# A helical minibinder against a PaaI family thioesterase

How can a pair of helices grip a protein surface where greasy side chains sit among charged ones? Nonpolar groups favor burial, while charges and exposed backbone need partners to replace any water they lose. That is the problem posed by a patch of strands and loops on a PaaI family thioesterase from Alloalcanivorax. Every structure and outcome here is an unverified prediction, computed from a model rather than measured.

The target sequence: MGQFDRIAEMMTPPFLRLLGVETVSIESGRVVSRLPVREALHQQNGYVHAGAVGTLADHTAGAAAGTLLDDAHMPLTAEYKVNMLRPALGVALVCEATVLKAGRALTVAESEVFAEDEQGQRKLIAKATVTLAIVPVR

The starting binder, a 73-residue minibinder: SPPLSSEQGARERQYEFERRILLTMRVTAQRLIEQNRRAGDPEWVRYFEEQLAKVLREMEELARKHAREAAAS

Computed backbone of the complex, before any changes:
């Protein structure tokens, strides 16, 4: 198991497993994840719950930050802001996260969340800026 | 030779973007310093103070680079 596989595994906590988040790709400073849409993720109006969208954006950004760290450090979210741009309608959400700037104690990453329809067409539905504190693993 | 304003516009937008990222890091570092001072954890205070100092130096370097590029156009 390569270091990126181990990072992806370590960054899939029980809550993300409950949601069903999948890792699509891991590259240095860039991670793509996917969240198949299920009824349990919906709000009353049939859209994917904003909490699921935010969790996907935050998790994927943290994973992207993690790809730039050695085993002695881990990213912990200090803050994030999510701009909801379109209703989250589709068969899956896809999140693409990229590190914008890596600092010693802080990293800033950006997540773009897309909704994918049955034909595989994607629309941008949310964008997040995530600031991560880089802390030692205990 | 023209449109130098188009290339200058792109450089200015990139400068503003990079500066905004550093400003975000500055504010976050300052908040984490204050939170850890209130929590009585001086090792975390020093940790984020080092990040803040680095961010401030990077902001100065970015500003100097921007000024040099503006003077060279």
């Amino acid at each position: 198991m390569g270091q990126f596989d181990r990072i992806a595994e370590m960054m899939t906590p029980p809550f993300l497993r409950l949601l069903g988040v999948e890792t699509v790709s891991i590259e240095s400073g860039r991670v793509v994840s996917r969240l198949p849409v299920r009824e349990a993720l919906h709000q009353q109006n049939g859209y994917v719950h904003a909490g699921a969208v935010g969790t996907l954006a935050d998790h994927t950004a943290g994973a992207a930050a993690g790809t730039l760290l050695d085993d002695a450090h881990m990213p912990l979210t200090a803050e994030y802001k999510v701009n909801m741009l379109r209703p989250a309608l589709g068969v899956a959400l896809v999140c693409e996260a990229t590190v914008l700037k890596a600092g010693r104690a802080l990293t800033v990453a950006e997540s773009e969340v897309f909704a994918e329809d049955e034909q595989g067409q994607r629309k941008l539905i949310a964008k997040a800026t995530v600031t991560l504190a880089i802390v030692p693993v205990r | 030779s023209p449109p130098l304003s188009s290339e200058q516009g792109a450089r200015e937008r990139q400068y503003e973007f990079e500066r905004r990222i550093l400003l975000t890091m500055r504010v976050t570092a300052q908040r984490l310093i204050e939170q850890n001072r209130r929590a009585g954890d001086p090792e975390w205070v020093r940790y984020f103070e080092e990040q803040l100092a680095k961010v401030l130096r990077e902001m100065e370097e970015l500003a100097r680079k921007h000024a040099r590029e503006a003077a060279a156009s």

The binder's first helix lies across the target's Leu100, Lys101, Leu106, Val108 and Thr131, and its Arg31 forms a salt bridge with the target's Glu79. The second helix meets the target's loop around Arg104 and Ala105 and the stretch from Ala133 to Pro136. All substitutions are in the binder, and each mutant is compared with the baseline, the best design so far.

## The first helix and the strands beneath it

The binder's Met25 rests against the target's Lys101, Leu106 and Val108. Which should bind more strongly, Met25Leu or the baseline? The baseline is predicted to be stronger, and the mutant has no reliable docked position. Leucine is also nonpolar, but it is shorter and forked, so it may fit poorly where a slender methionine can thread between neighbors.

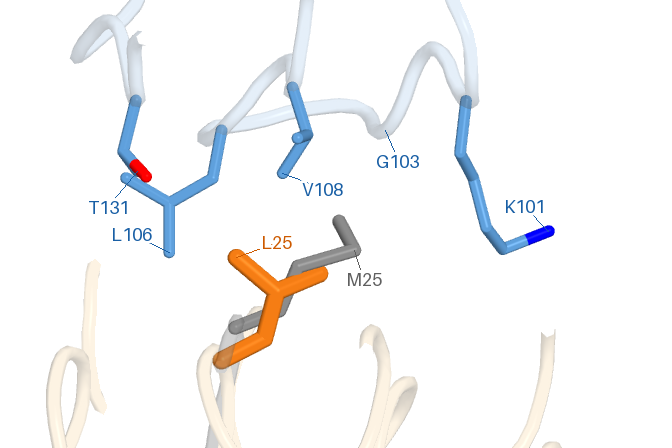
Met25Leu superimposed on the baseline pose near the target's Lys101, Leu106 and Val108, with the old side chain gray, the new one orange and target residues blue. These views use one predicted model apiece and draw its polar contacts as dashes; some don't hold up in repeat predictions, and the text doesn't count them.

The binder's Ile21 contacts the target's Leu100, Lys101 and Val108, and its Leu22 also meets Lys101. Its Tyr47 lies against the target's Ala105 and Ile134 and hydrogen bonds to the Ile134 backbone. Do Ile21Leu, Leu22Gln and Tyr47Val together hurt or help? They are predicted to hurt, and the model cannot place the mutant with confidence. Valine lacks tyrosine's reach and hydroxyl, and glutamine is more polar than leucine, but no single substitution can be blamed.

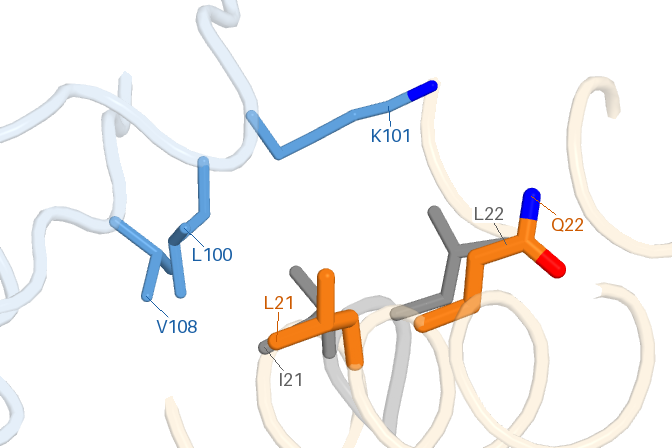
Ile21Leu and Leu22Gln beside the target's Leu100, Lys101 and Val108.

Next, Met25Phe changes that same methionine over Lys101, Leu106 and Val108, while Glu50Lys changes a residue with no steady target contact. Does this pair reduce the binder's hold? Yes, the predicted hold is reduced, and the docking is uncertain. A rigid ring may be awkward in methionine's place, though the charge reversal could also be responsible.

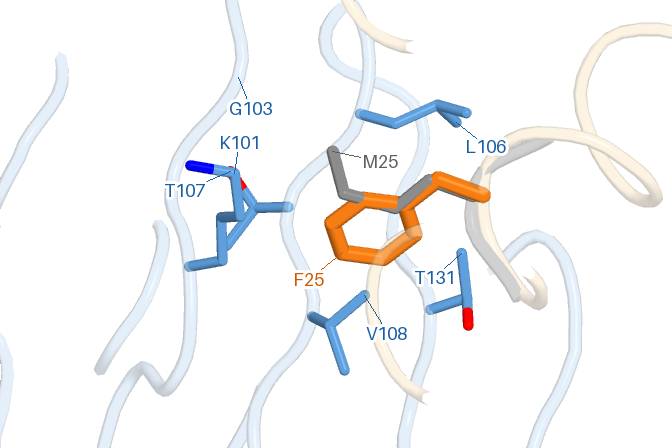
Met25Phe overlaid on the baseline pose, with the target's Lys101, Gly103, Leu106 and Val108.

The binder's Glu16 has no lasting partner on the target, while Ile21 sits against Leu100, Lys101 and Val108. What happens to affinity with Glu16Arg and Ile21Leu? Predicted affinity rises greatly, and this mutant becomes the baseline. Arg16 has no lasting partner either, and Leu21 keeps Leu100 and Lys101 but leaves Val108. Elsewhere, the binder's Gln51 gains a hydrogen bond to the backbone of the target's Leu106, and its Phe48 loses the target's Ala133.

Leucine suits a helix better than isoleucine and may let the binder settle differently, but these contacts hardly explain so large a gain, and neither substitution is isolated. Ile21Leu also appeared in the weaker triple mutant, so a substitution cannot be judged by its company.

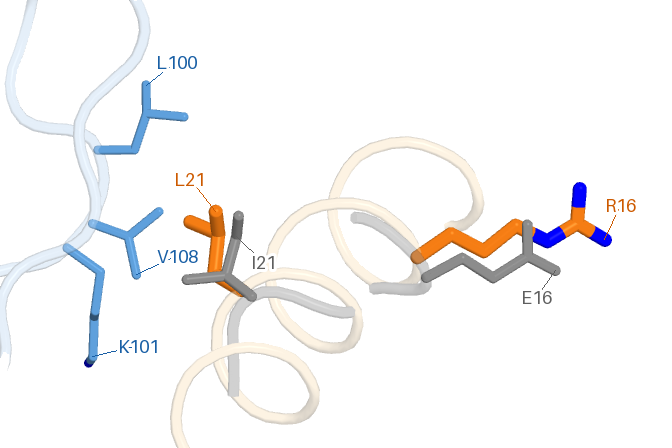
Ile21Leu and Glu16Arg, shown with the target's Leu100, Lys101 and Val108.

## The second helix and the Arg104 loop

The binder's Phe48 leans on the target's Ala105. How does Phe48Leu affect recognition? Predicted recognition suffers badly, with no trustworthy pose. An alanine offers little surface, so a broad ring may be needed to fill the space above it. The ring may also help brace the binder's helices.

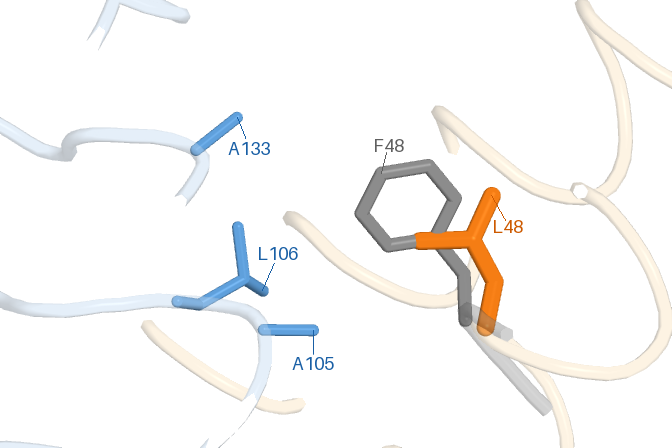
Phe48Leu laid over the baseline pose near the target's Ala105, Leu106 and Ala133.

The binder's Gln51 hydrogen bonds to the backbone of the target's Arg104, Ala105 and Leu106, and nestles against the latter two. Which ranks higher, Gln51Glu or the baseline? The mutant appears stronger in the prediction and becomes the baseline. Glu51 keeps those contacts, although the binder's Tyr47 loses a hydrogen bond to the Arg104 backbone and its Lys54 comes close to the like-charged Arg104. Glutamate has nearly the same shape as glutamine, and its charged oxygens are probably better acceptors for the loop's backbone NH groups.

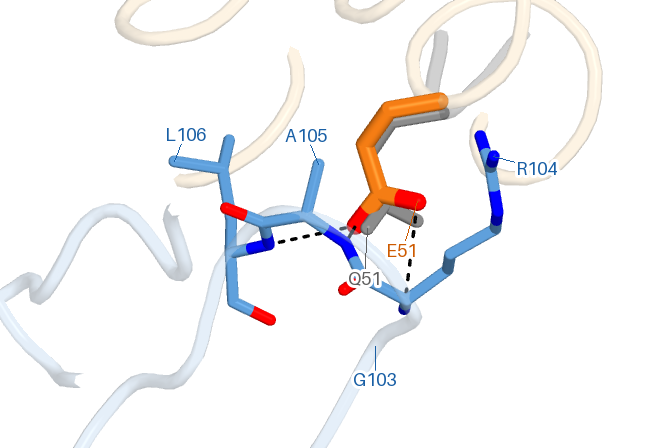
Gln51Glu at the target's Gly103, Arg104, Ala105 and Leu106.

Take Phe17Leu, where the old ring covers the target's Leu100, together with Glu51Tyr, where the glutamate bonds to the loop backbone. Does the pair help or hurt? It is predicted to hurt severely, and no convincing complex emerges. Tyrosine is unlikely to reproduce the carboxylate's hydrogen bonds, though reduced cover over Leu100 may contribute.

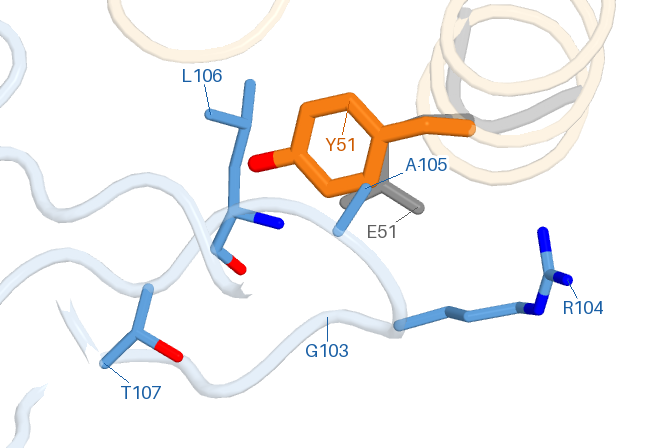
Glu51Tyr superimposed on the baseline pose beside the target's Gly103 through Thr107.

In the current baseline, the binder's Glu50 forms a salt bridge with the target's Arg104. Does Glu50Asp loosen the hold? No, the predicted hold is about the same, and the baseline stays. The shorter Asp50 only grazes Arg104, which suggests that the bridge adds little or that a nearby negative charge is enough.

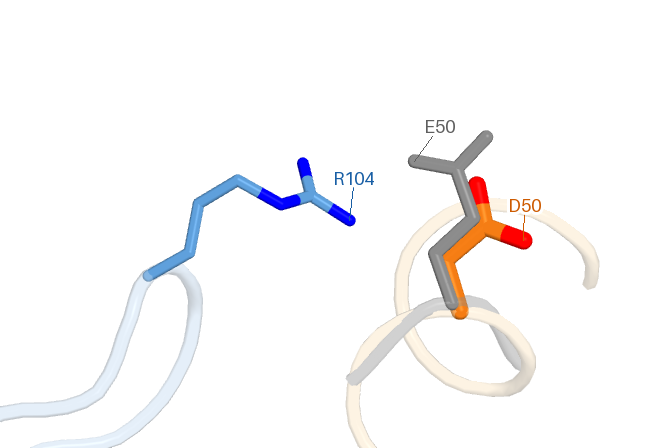
Glu50Asp and the target's Arg104.

## Both helices around Leu106

Return to the binder's Met25, over the target's Lys101, Leu106 and Val108. What does Met25Gln do to affinity? Predicted affinity holds steady, so methionine is retained. Gln25 keeps the Lys101 contact and trades the other packing for a hydrogen bond to the Leu106 backbone. The binder's Thr24 now meets Val108, its Glu51 loses the bond to the Arg104 backbone, and its Lys54 no longer crowds Arg104. Since glutamine is tolerated and leucine is not, a long, flexible shape seems to matter more here than greasiness.

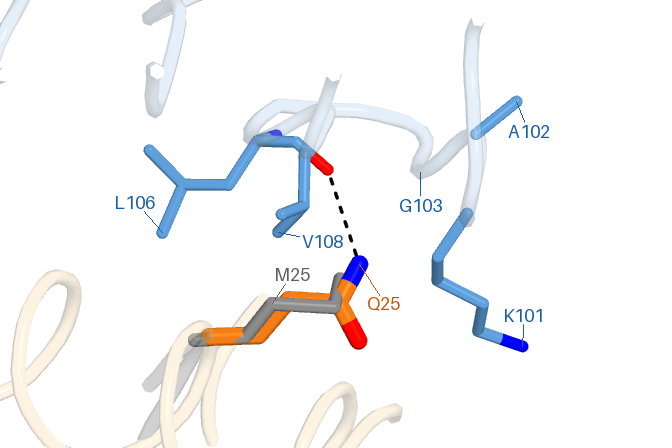
Met25Gln among the target's Lys101, Gly103, Leu106 and Val108.

The binder's Tyr47 lies along the target's Arg104 and Ala105 and hydrogen bonds to the Ile134 backbone. What is the effect of Tyr47His on recognition? Recognition is predicted to suffer. His47 keeps Ala105 and the bond to Ile134 but gives up Arg104. The binder's Glu51 loses its bond to the Leu106 backbone, its Leu22 gains contact with the target's Lys101, and its Lys54 no longer sits close to Arg104. The smaller ring probably supports the loop less well.

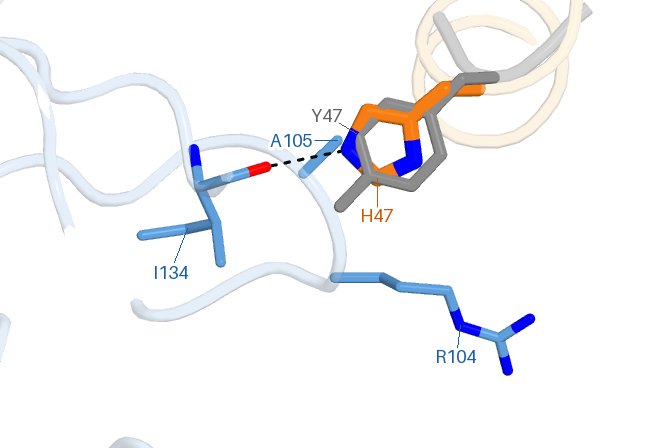
Tyr47His with the target's Arg104, Ala105 and Ile134.

The binder's Thr24 just brushes the target's Glu79, Val108 and Thr131. Which should be stronger, Thr24Ser or the baseline? The prediction favors the baseline. Ser24 retains only a faint contact with Thr131, and the close approach of Lys54 to Arg104 disappears. Threonine's methyl group may fill useful space, although such light contacts make that explanation tentative.

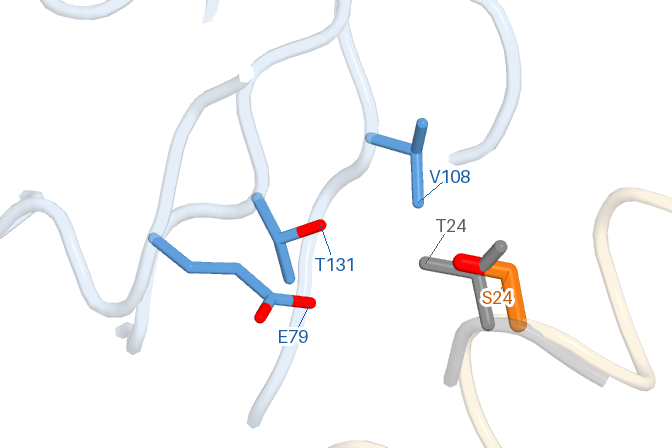
Thr24Ser near the target's Glu79, Val108 and Thr131.

The binder's Leu32 skims the target's Leu106 and Ala133, while Glu51 bonds to the loop backbone. Do Leu32Phe and Glu51Arg help or hurt? They hurt predicted binding greatly, and the pose becomes unreliable. Arginine puts a hydrogen bond donor where an acceptor was and brings positive charge toward the target's Arg104. The bulkier Phe32 may share the blame.

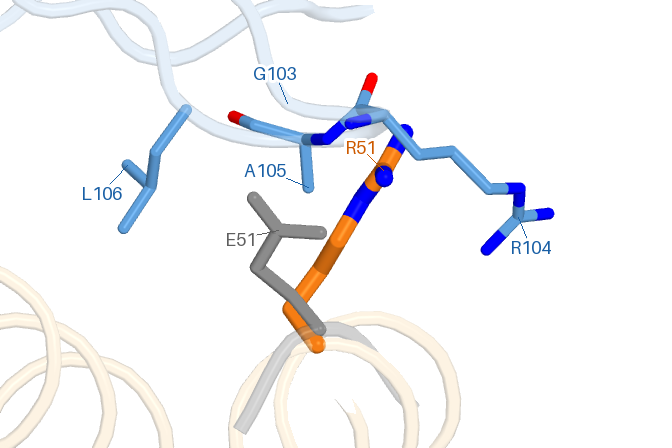
Glu51Arg overlaid on the baseline pose at the target's Gly103 through Leu106.

Now Glu51Asn alone replaces the side chain that bonds to the backbone of Arg104, Ala105 and Leu106. Does it weaken the hold? Yes, the predicted hold is much reduced, and the model finds no dependable placement. Glutamine carries the same amide and does make those bonds, so asparagine probably falls short by being one carbon shorter.

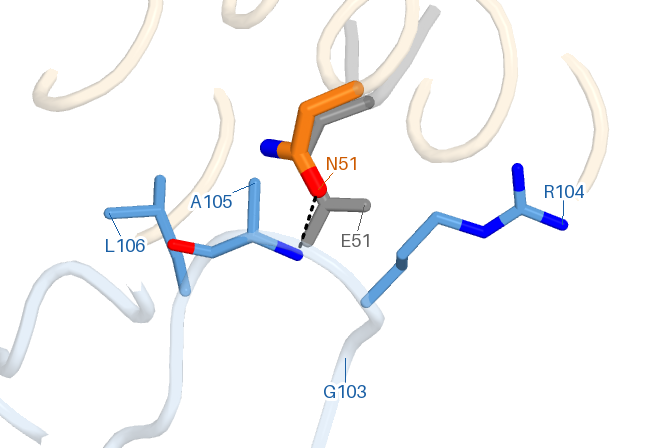
Glu51Asn beside the target's Gly103, Arg104, Ala105 and Leu106.

## The rim of the interface and the loop it surrounds

What happens to affinity when Thr24Asp replaces the threonine that brushes the target's Glu79, Val108 and Thr131? Predicted affinity falls. Asp24 makes only glancing contact with the target's Thr129, while the backbone of the binder's Tyr47 gains a hydrogen bond to Arg104. Like serine, aspartate lacks the methyl group, and its charge may be unwelcome near Glu79.

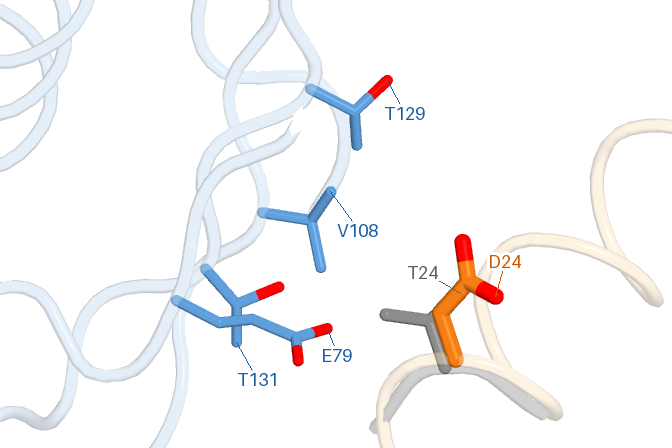
Thr24Asp with the target's Glu79, Val108, Thr129 and Thr131.

The binder's Trp44 rests on the target's Val135 and Pro136. How does Trp44Leu change recognition? Predicted recognition improves, and the mutant becomes the baseline. Leu44 has no steady target contact, so the contacts do not explain the gain. Perhaps the large ring hinders the seating of the rest of the helix.

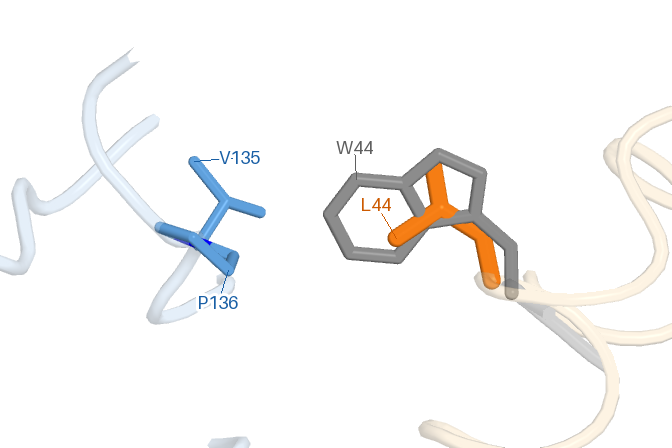
Trp44Leu near the target's Val135 and Pro136.

In this baseline, the binder's Glu50 pairs with the target's Arg104, Glu51 bonds to the backbone of Ala105 and Leu106, and Lys54 grazes Gly103 and Arg104. How does a mutant with Glu50Tyr, Glu51Phe and Lys54Trp rank against it? The baseline is predicted to bind far more strongly, and the mutant's docking is unresolved. The aromatic rings remove both negative charges and may crowd the loop, though their separate effects are unknown.

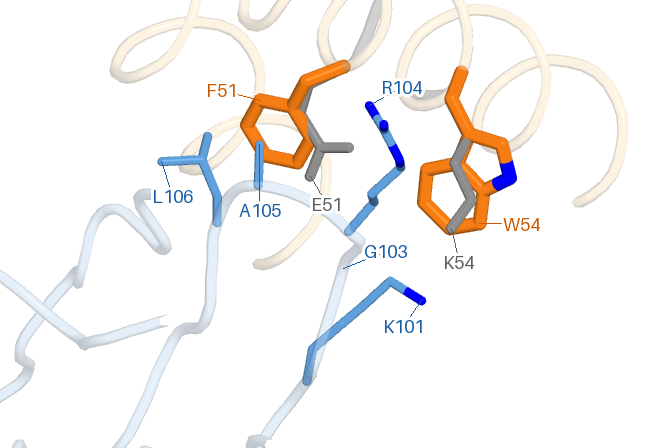
Glu51Phe and Lys54Trp laid onto the baseline pose near the target's Lys101 and Gly103 through Leu106.

The binder's Phe17 contacts the target's Leu100, Leu22 contacts Lys101, and Glu51 bonds to the loop. Do Phe17Tyr, Leu22Gln and Glu51Phe hurt or help? They are predicted to hurt a great deal. Tyr17 and Gln22 scarcely reach their old partners, and Phe51 sits against Gly103, Ala105 and Leu106 without hydrogen bonds. The binder's Phe48 loses the target's Ala133, and its Glu58 loses a salt bridge to Lys101. Its Leu44 gains contact with the target's Arg138, and Tyr47 bonds to the Arg104 backbone. Covering the loop seems a poor replacement for bonding to it, although the first helix loses contacts too.

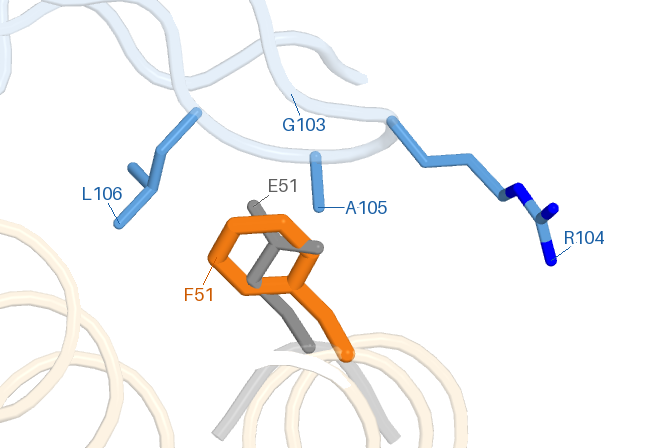
Glu51Phe against the target's Gly103, Arg104, Ala105 and Leu106.

The binder's Thr24 brushes the target's Glu79, Val108 and Thr131, Thr28 lies on Leu106 and Thr131, and Arg64 has no steady target contact. Do Thr24Ile, Thr28Val and Arg64Ala reduce the hold? No, the predicted hold becomes firmer, and the substitutions are kept. Ile24 adds a light touch on Thr129, Val28 adds contact with Glu79, and Ala64 stays clear of the target. Replacing hydroxyls with nonpolar groups while keeping the branched shape plausibly suits these strands, but the credit belongs to the set.

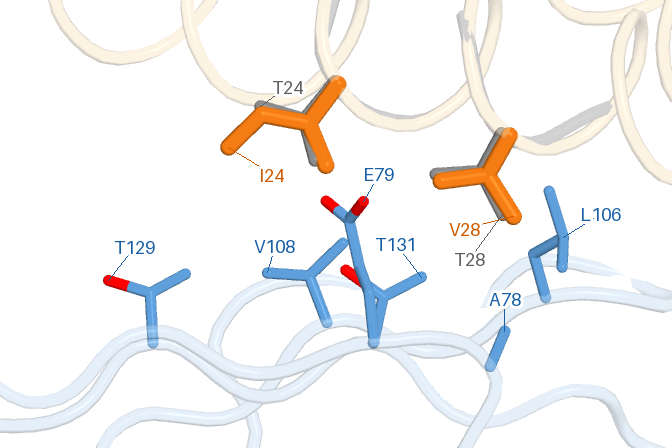
Thr28Val and Thr24Ile over the target's Glu79, Leu106, Val108, Thr129 and Thr131.

## What this surface asks of a binder

That mutant is the best design overall, carrying Glu16Arg, Ile21Leu, Thr24Ile, Thr28Val, Trp44Leu, Gln51Glu and Arg64Ala. It is predicted to bind far better than the starting design, with a confidently modelled interface.

Its sequence: SPPLSSEQGARERQYRFERRLLLIMRVVAQRLIEQNRRAGDPELVRYFEEELAKVLREMEELAAKHAREAAAS

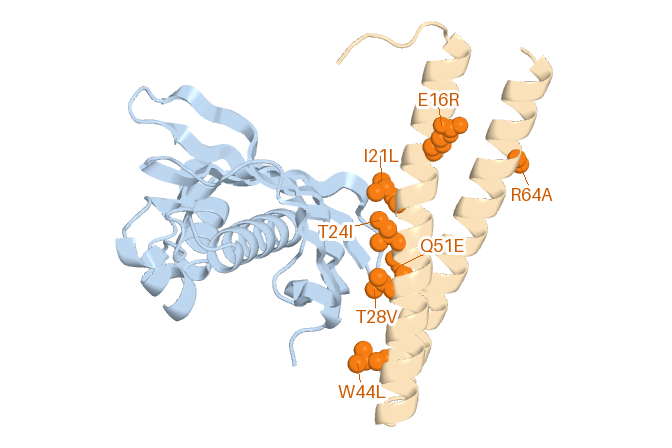
The final complex, with the target pale blue, the binder pale orange and the side chains that differ from the start as orange spheres.

The predictions favor glutamate at binder position 51, long enough to accept hydrogen bonds from the backbone of the target's Arg104, Ala105 and Leu106. Glutamine serves less well, and every mutant with asparagine, arginine or an aromatic ring there fares far worse. Beside it, they favor the binder's Tyr47 and Phe48 over smaller replacements, covering the target's Ala105 and reaching Ile134 and Ala133.

On the first helix, the favored design covers the target's Leu100 and Lys101 with Phe17, Leu21 and Leu22. Position 25 prefers a long, flexible methionine or glutamine. Branched nonpolar residues at 24 and 28 are favored as part of a set, while serine and aspartate at 24 are best avoided.

Salt bridges border this core, from the binder's Arg31, Glu50 and Glu58 to the target's Glu79, Arg104 and Lys101, respectively, though the one at position 50 tolerates shortening. At position 44, leucine is preferred to tryptophan despite touching less. Above all, the predictions favor side chains whose length and shape match the loop and strands, and they give no reward for bulk alone.